# Nanobody swaps against a Clostridium CoA-binding domain

The target is a CoA-binding domain-containing protein from Clostridium. Its site spans a helix, strands and neighbouring loops, which the nanobody meets mainly through CDR2 and CDR3.

Target sequence: MNLESIYSEEITWAVIGDILNKEKYAYKILKNFENKGYNVVGVTPYDEIDGEMKELKDIDLNIEGVNLCVSPSKGYENLFNDTNHKIKYVIAQPGARSEKIKELCKDRGIEYIEACTLVTLIKKNRI

Starting nanobody: QVQLQESGGGLVQAGGSLRLSCAASERLSSISSIGWFRQAPGREREFLAQILFKLGKAYYAESVKDRTTISRDNAKNTVYLEMNNLNADDTGIYFCAASDIGVYGKGRAFDYWGQGTQVTVSS

Folding the sequences together gives this model.
Amino acid sequence: MNLESIYSEEITWAVIGDILNKEKYAYKILKNFENKGYNVVGVTPYDEIDGEMKELKDIDLNIEGVNLCVSPSKGYENLFNDTNHKIKYVIAQPGARSEKIKELCKDRGIEYIEACTLVTLIKKNRI
Amino acid sequence: QVQLQESGGGLVQAGGSLRLSCAASERLSSISSIGWFRQAPGREREFLAQILFKLGKAYYAESVKDRTTISRDNAKNTVYLEMNNLNADDTGIYFCAASDIGVYGKGRAFDYWGQGTQVTVSS
């Protein structure tokens, strides 16, 4: 599947990763999505000031695409626990990939893609 | 750097309502999210509500969602918090905060904070 084609669809994305750290890829991907006008929300598995963690399943939006920017075990956990969304695409960034995630996606009819989102978004002009 | 200024605090009767304003120094369209928090003396800061501007979606803490509304006026670069049926537990300093990313309303996600406005609920 062509990632450029997928990012031309009008769907809502979640970016799962260390999105509060401006030096990490998850933050940069989220900012690039936002700056280019995509419907996107960040999901972080890390602790918050009030002590609650948010997982993909807790997001009250119609999420159809997921960018994984966490360890494979954390990414698998977030996808496995999600019963609330009809996910079409899972894009796994370097370091977030595993056969377990690929199998989970296959079992659920989700298209699993190993690609670099940031490179694709930088080249894409969406206004 | 966005600057935020809260207003509308003060003394409120129990059972009454509050309406707080958060004026931003930038257009709301250039901000990813604004949220409201409060802190009572001796307690941790508590998330109340947040609006994600791009998605047009509002989120509320479960403890207050039945009596709380967050809204915006883009022309005035202002976000509002309305809360009804106030009681003594609602006393505290209310803060608005802004984030440059779209993430659920946890304090660590917010980089820019107002100075706060005191709300005191009298019996």
């Amino acid at each position: 599947m062509n990632l450029e084609s997928i990012y031309s669809e009008e769907i809502t994305w979640a970016v799962i990763g260390d999105i509060l750290n401006k030096e990490k890829y998850a933050y940069k991907i989220l900012k690039n999505f936002e700056n280019k006008g995509y419907n996107v929300v960040g999901v972080t598995p890390y602790d918050e000031i009030d002590g609650e963690m948010k997982e993909l399943k807790d997001i009250d939006l119609n999420i159809e695409g997921v960018n994984l920017c966490v360890s494979p075990s954390k990414g698998y956990e977030n996808l496995f626990n999600d019963t609330n969304h009809k996910i079409k695409y899972v894009i796994a960034q370097p370091g977030a990939r595993s056969e377990k995630i690929k199998e989970l996606c296959k079992d659920r009819g989700i298209e699993y893609i190993e690609a670099c989102t940031l490179v694709t978004l930088i080249k894409k002009n969406r206004i | 750097q966005v600057q935020l200024q809260e207003s509308g605090g003060g003394l409120v009767q129990a059972g009454g309502s509050l309406r707080l304003s958060c004026a931003a120094s930038e257009r709301l369209s250039s901000i990813s999210s604004i949220g409201w928090f409060r802190q009572a003396p001796g307690r941790e800061r508590e998330f109340l509500a947040q609006i994600l501007f791009k998605l047009g979606k509002a989120y509320y803490a479960e403890s207050v969602k039945d009596r709380t509304t967050i809204s915006r006026d883009n022309a005035k670069n202002t976000v509002y918090l309305e809360m009804n049926n106030l009681n003594a537990d609602d006393t505290g300093i209310y803060f608005c905060a802004a984030s440059d990313i779209g993430v659920y309303g946890k304090g660590r996600a917010f980089d820019y904070w107002g100075q706060g406005t005191q709300v005191t609920v009298s019996s």

All structures and all effects on binding are computed, not measured. Numbering is sequential along each chain, and residues belong to the nanobody unless marked as the target's.

## p.Lys54Asp and p.Asp100Trp

Lys54 in CDR2 grazes target Gly37, Tyr38 and Asn39. Asp100 in CDR3 forms a salt bridge with target Lys22 and a backbone hydrogen bond to target Lys31. When these swaps enter the starting design, predicted binding declines sharply. No reliable complex emerges, so the cause is unclear.

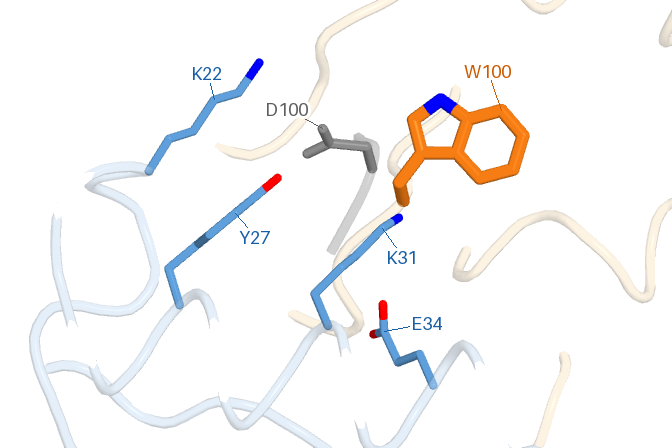
The p.Asp100Trp swap near target Lys22, Tyr27 and Lys31, with the old side chain gray, the new one orange and target residues blue. These views use one predicted model apiece and draw its polar contacts as dashes; the text goes by what most predictions agree on, which may be fewer bonds.

## p.Ser32Asn and p.Lys106Asn

Ser32 in CDR1 hydrogen-bonds to target Glu34, while Lys106 in CDR3 lies against target Asp50 and Glu52. This mutant is expected to bind on par with the starting design, which is retained. Asn32 preserves the hydrogen bond, Asn106 shifts to target Ile49, and Asp111 loses its salt bridge to target Lys22. The positive charge at 106 seems dispensable.

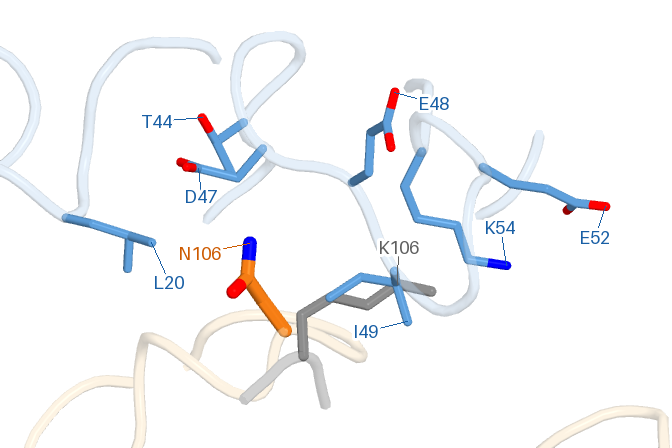
The p.Lys106Asn swap near target Ile49 and Glu52.

## p.Leu55Met and p.Gly102Ala

Leu55 in CDR2 touches target Asn39, and Gly102 in CDR3 makes backbone hydrogen bonds to target Glu34 and Gly42. Predicted affinity is greatly improved, making this the best design so far. Met55 additionally reaches target Val40 and Leu61, and Tyr59 and Tyr104 gain target Met53. Ala102 keeps the backbone bonds and may stiffen the loop.

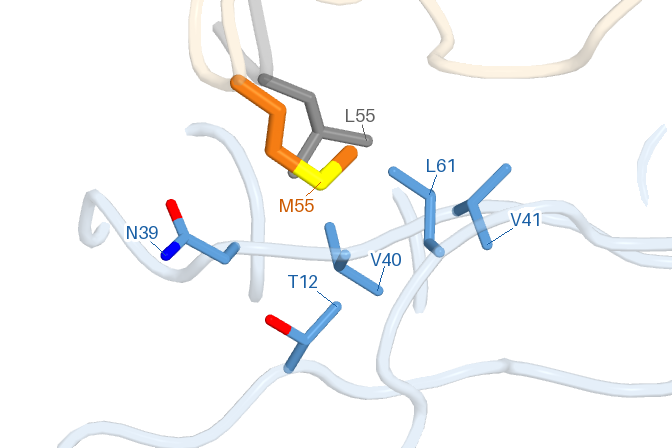
The p.Leu55Met swap near target Asn39, Val40 and Leu61.

## p.Met55Leu and p.Asp100Lys

Met55 contacts target Asn39, Val40 and Leu61, while Asp100 now holds only its backbone bond to target Lys31. Carrying these swaps, the binder is predicted to bind like the best design so far, which stays. Leu55 loses target Val40, and Lys100 keeps a bond that needs no particular side chain. This hints that Ala102 drove the earlier gain, though no mutant isolates it.

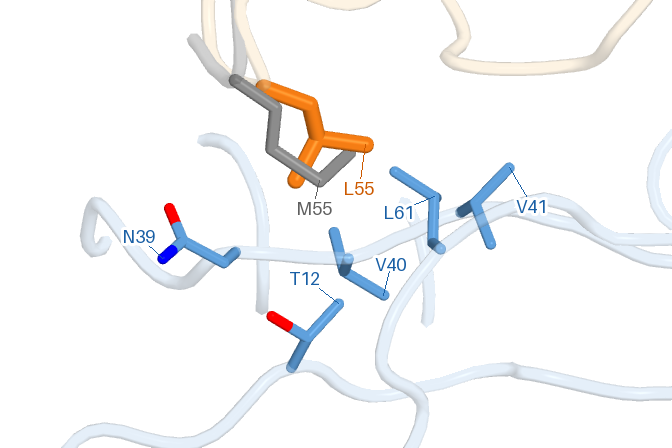
The p.Met55Leu swap near target Asn39, Val40 and Leu61.

## p.Val103Thr and p.Tyr104Pro

In CDR3, Val103 touches target Ile19 and Tyr104 touches target Met53. With both swaps introduced, modelled binding improves, giving a new best design so far. Thr103 retains target Ile19 and hydrogen-bonds to the backbone of target Gly42, while Pro104 settles against target Val41 and Ile59. Proline may preshape the loop, but the two contributions cannot be separated.

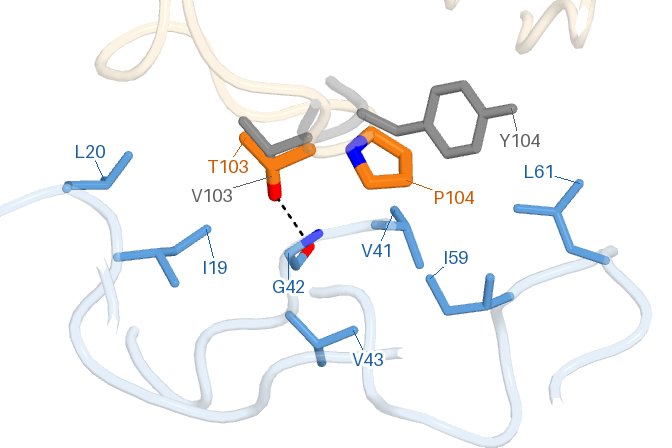
The p.Val103Thr and p.Tyr104Pro swaps near target Ile19, Val41, Gly42 and Ile59.

## p.Ile101Leu, p.Pro104Arg and p.Arg108Lys

In CDR3, Ile101 nestles among target Ile19, Tyr27, Leu30 and Lys31, Pro104 meets target Val41 and Ile59, and Arg108 meets target Ile49. The mutant is expected to bind more weakly than the best design so far and is dropped. Leu101 trades target Ile19 for Leu20, Arg104 turns to target Glu52 and Met53, and Lys108 moves to target Asp50. Losing proline's nonpolar contacts plausibly contributes.

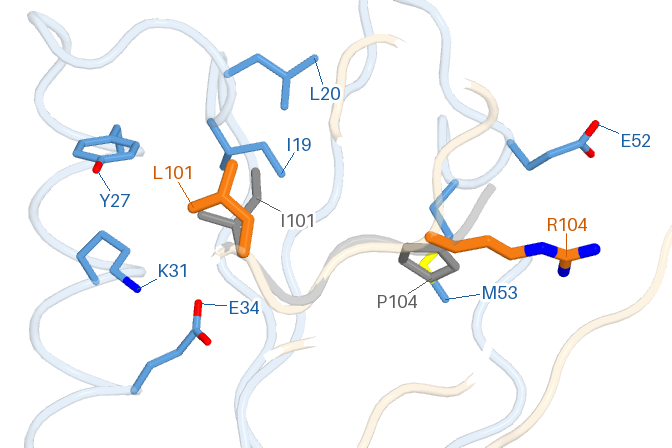
The p.Ile101Leu and p.Pro104Arg swaps near target Leu20, Tyr27, Glu52 and Met53.

## p.Asp100Lys, p.Lys106Thr and p.Gly107Glu

Asp100 now also hydrogen-bonds to target Tyr27, Lys106 touches target Thr44 and bonds to the backbone of target Glu52, and Gly107 skims target Asp50. Computed affinity is essentially unaltered, so the best design so far stands. Lys100 keeps only its backbone bond, while Thr106 and Glu107 make little or no contact. The lost side-chain bonds apparently matter little.

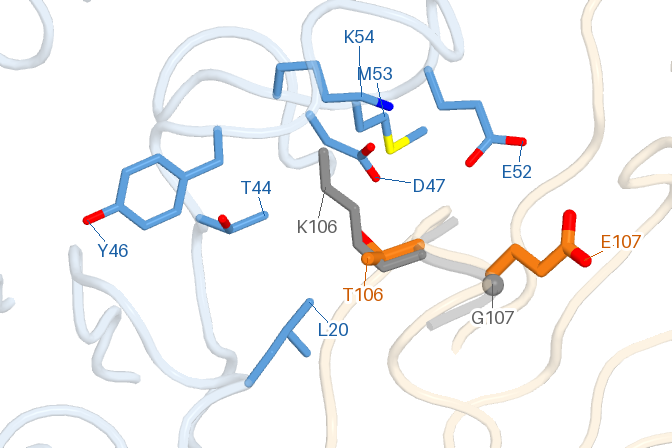
The p.Lys106Thr and p.Gly107Glu swaps near target Thr44 and Glu52.

## p.Thr103Val and p.Gly105Ile

Thr103 contacts target Ile19 and Gly42, and Gly105 in CDR3 brushes target Asp50. Carrying these swaps, the binder is predicted to bind far worse than the best design so far, and both are discarded. Val103 keeps only target Ile19, and Ile105 meets target Glu52. Since valine served at 103 earlier, the likelier cause is a branched side chain where the loop may need glycine's flexibility.

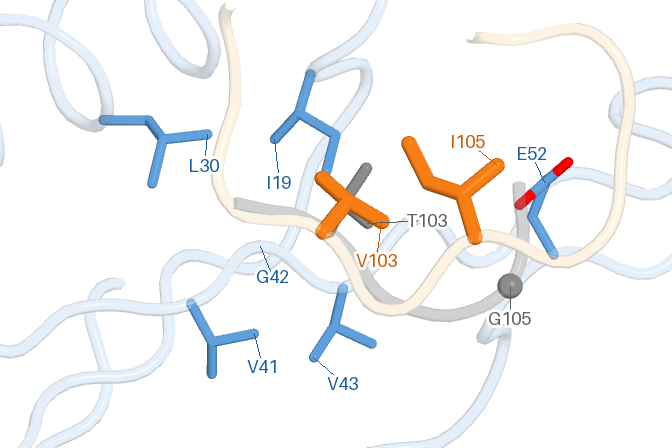
The p.Thr103Val and p.Gly105Ile swaps near target Ile19, Gly42 and Glu52.

## p.Asp100Ser, p.Ala102Tyr and p.Gly107Ala

Asp100 bonds to target Tyr27 and Lys31, Ala102 bonds through its backbone to target Glu34 and Gly42, and Gly107 skims target Asp50. When the swaps are introduced, predicted binding falls steeply, and none is kept. Ser100 loses target Tyr27, and Ala107 changes little. Tyr102 keeps its backbone bonds but presses against target Glu34 and Val40, and Ser32 loses its bond to target Glu34, suggesting crowding.

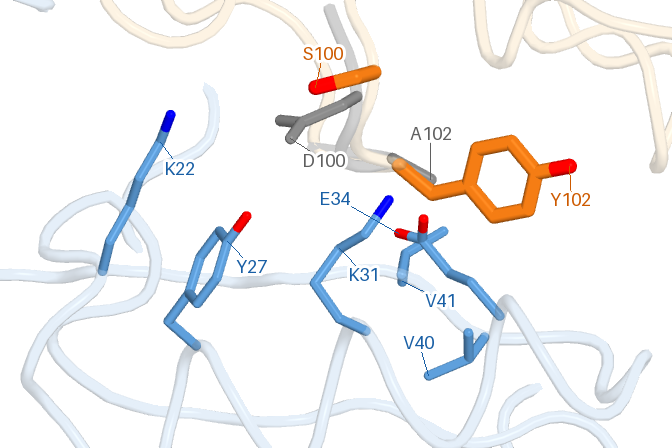
The p.Ala102Tyr and p.Asp100Ser swaps near target Tyr27, Glu34 and Val40.

## p.Met55Leu and p.Thr103Val

Met55 spans target Asn39, Val40 and Leu61, and Thr103 hydrogen-bonds to target Gly42. This mutant is expected to match the best design so far in binding and does not replace it. Leu55 retains only target Asn39, while Val103 touches target Ile19 and Gly42 without the bond. Neither methionine's reach nor threonine's hydroxyl appears essential, which points toward Pro104 for the earlier gain.

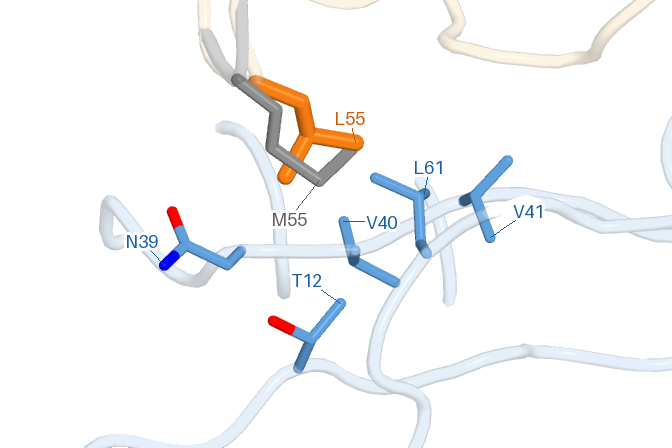
The p.Met55Leu swap near target Asn39, Val40 and Leu61.

## p.Tyr59Thr, p.Ala102Ile and p.Gly105Arg

Tyr59 in CDR2 grazes target Ile59, Asp60 and Leu61, Ala102 bonds to target Glu34 and Gly42, and Gly105 brushes target Asp50. Predicted affinity is severely compromised relative to the best design so far, which remains. The binder cannot be reliably placed, so contacts offer no explanation, though added bulk at 102 and 105 fits earlier losses.

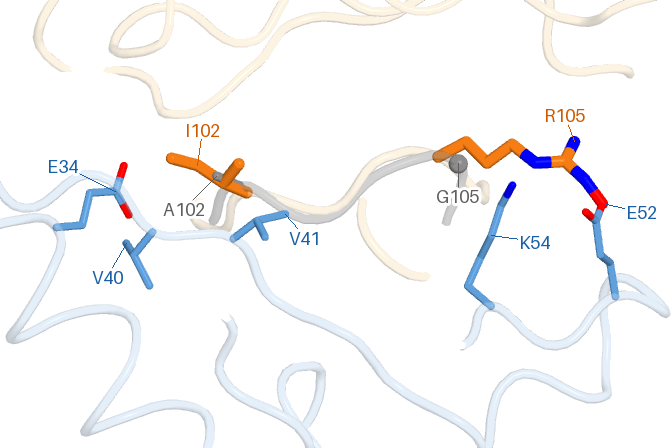
The p.Ala102Ile and p.Gly105Arg swaps near target Glu34, Val40 and Glu52.

## p.Ile101Val and p.Arg108Tyr

Ile101 sits among target Ile19, Tyr27, Leu30 and Lys31, and Arg108 rests on target Ile49. Carrying these swaps, the binder is modelled to bind worse than the best design so far and is set aside. Val101 reaches only target Tyr27 and Leu30, and Tyr108 merely skims target Asp50. Valine may underfill the patch, although lost contact at 108 could also contribute.

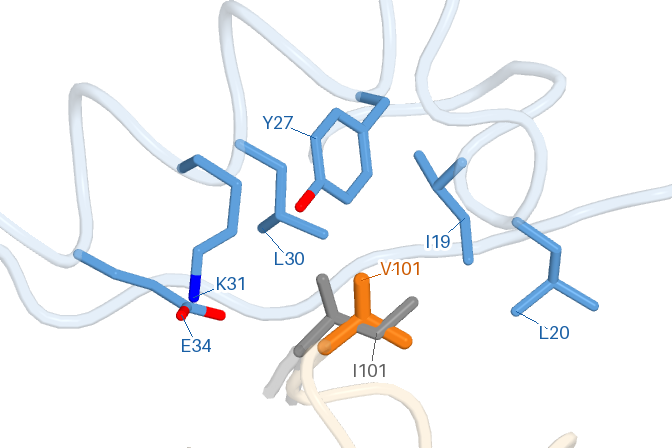
The p.Ile101Val swap near target Ile19, Tyr27, Leu30 and Lys31.

## p.Ser32Asn, p.Tyr59Gln and p.Thr103Asn

Ser32 bonds to target Glu34, Tyr59 lies near target Ile59, Asp60 and Leu61, and Thr103 contacts target Ile19 and Gly42. With these swaps, predicted binding drops far below the best design so far, which is kept. No dependable binding geometry results. Asn32 was tolerated before, so suspicion falls on positions 59 and 103.

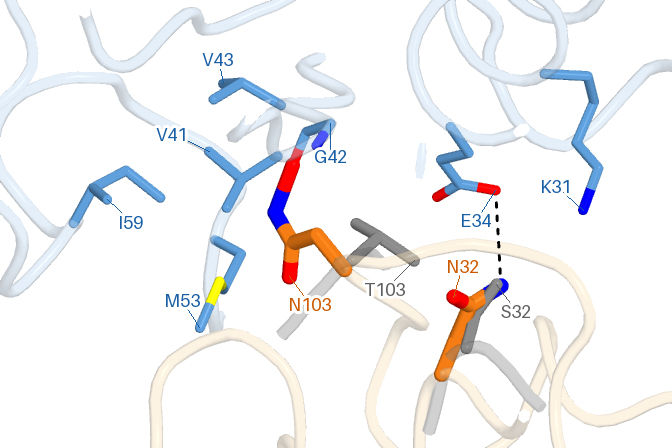
The p.Thr103Asn and p.Ser32Asn swaps near target Glu34 and Gly42.

## p.Asp100Thr, p.Thr103Val and p.Lys106Ile

The side chains of Asp100, Thr103 and Lys106 hydrogen-bond to target Tyr27, Gly42 and Glu52, respectively. The mutant is expected to bind more strongly and becomes the best design so far. Those bonds disappear, but Thr100 keeps its backbone bond and Val103 still touches target Ile19 and Gly42. Ile106 lies against target Thr44 and Gly51, and Tyr59 and Pro104 gain target Met53. Better nonpolar packing may explain the combined gain.

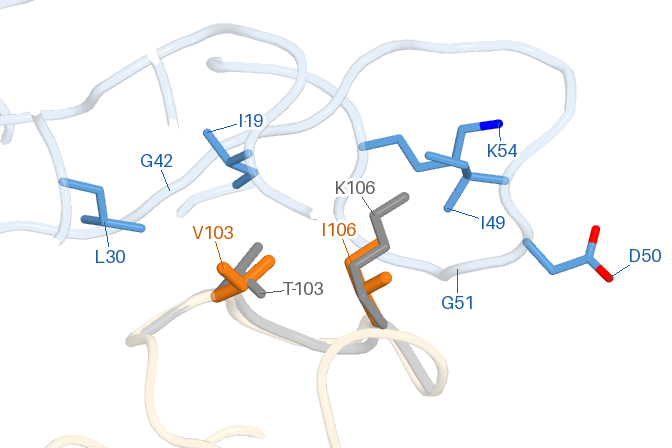
The p.Lys106Ile and p.Thr103Val swaps near target Ile19, Gly42 and Gly51.

## p.Tyr59Trp, p.Val103Arg and p.Ala109Tyr

Tyr59 touches target Met53, Val103 touches target Ile19 and Gly42, and Ala109 in CDR3 grazes target Leu20. Computed affinity falls far below that of the best design so far, and the swaps are rejected. Trp59 keeps target Met53, Arg103 forms a salt bridge with target Asp50, and Tyr109 hydrogen-bonds to target Asp47. However, Lys54, Met55 and Ile101 lose target Asn39, Val40 and Leu30, respectively, suggesting that the added bulk displaces the binder.

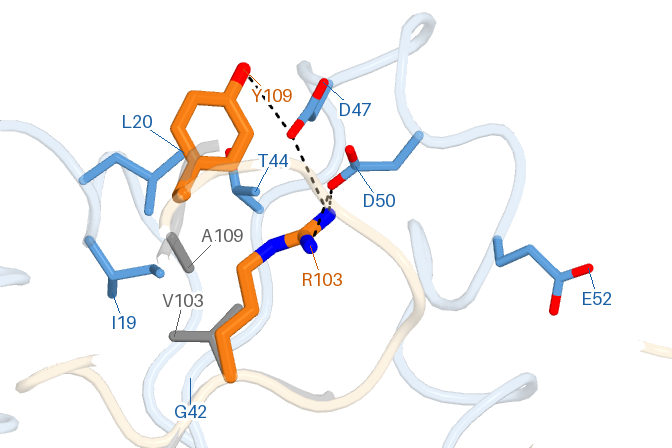
The p.Val103Arg and p.Ala109Tyr swaps near target Leu20, Asp47 and Asp50.

## The resulting design

The best design overall carries p.Leu55Met, p.Asp100Thr, p.Gly102Ala, p.Tyr104Pro and p.Lys106Ile. It is predicted to bind far better than the starting nanobody, through a confidently modelled interface.

Final nanobody: QVQLQESGGGLVQAGGSLRLSCAASERLSSISSIGWFRQAPGREREFLAQILFKMGKAYYAESVKDRTTISRDNAKNTVYLEMNNLNADDTGIYFCAASTIAVPGIGRAFDYWGQGTQVTVSS

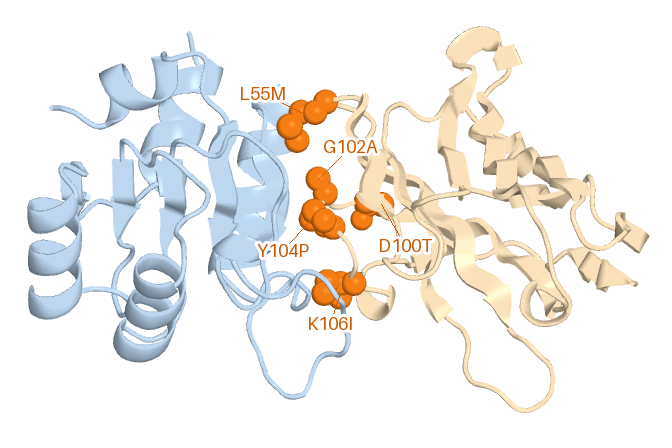
The final complex, with the target pale blue, the binder pale orange and side chains that differ from the start as orange spheres.

## What this target wants

The predictions favor a compact, largely nonpolar CDR3 anchored by backbone hydrogen bonds to target Lys31, Glu34, Gly42 and Glu52. They favor isoleucine at 101 against target Tyr27 and Leu30, alanine at 102, valine or threonine at 103, proline at 104 against target Val41 and Ile59, and glycine at 105. Positions 100 and 106 are more permissive, with threonine and isoleucine in the best combination.

In CDR2, methionine or leucine suits 55, and Tyr59 is best retained. The untested Lys57 supplies a salt bridge to target Asp60, while Ser32 in CDR1 bonds to target Glu34.

The predictions disfavor bulk at 102 and 105, and long or amide side chains at 103, although each was tested only alongside other swaps. An added salt bridge or hydrogen bond is unlikely to repay disturbed packing.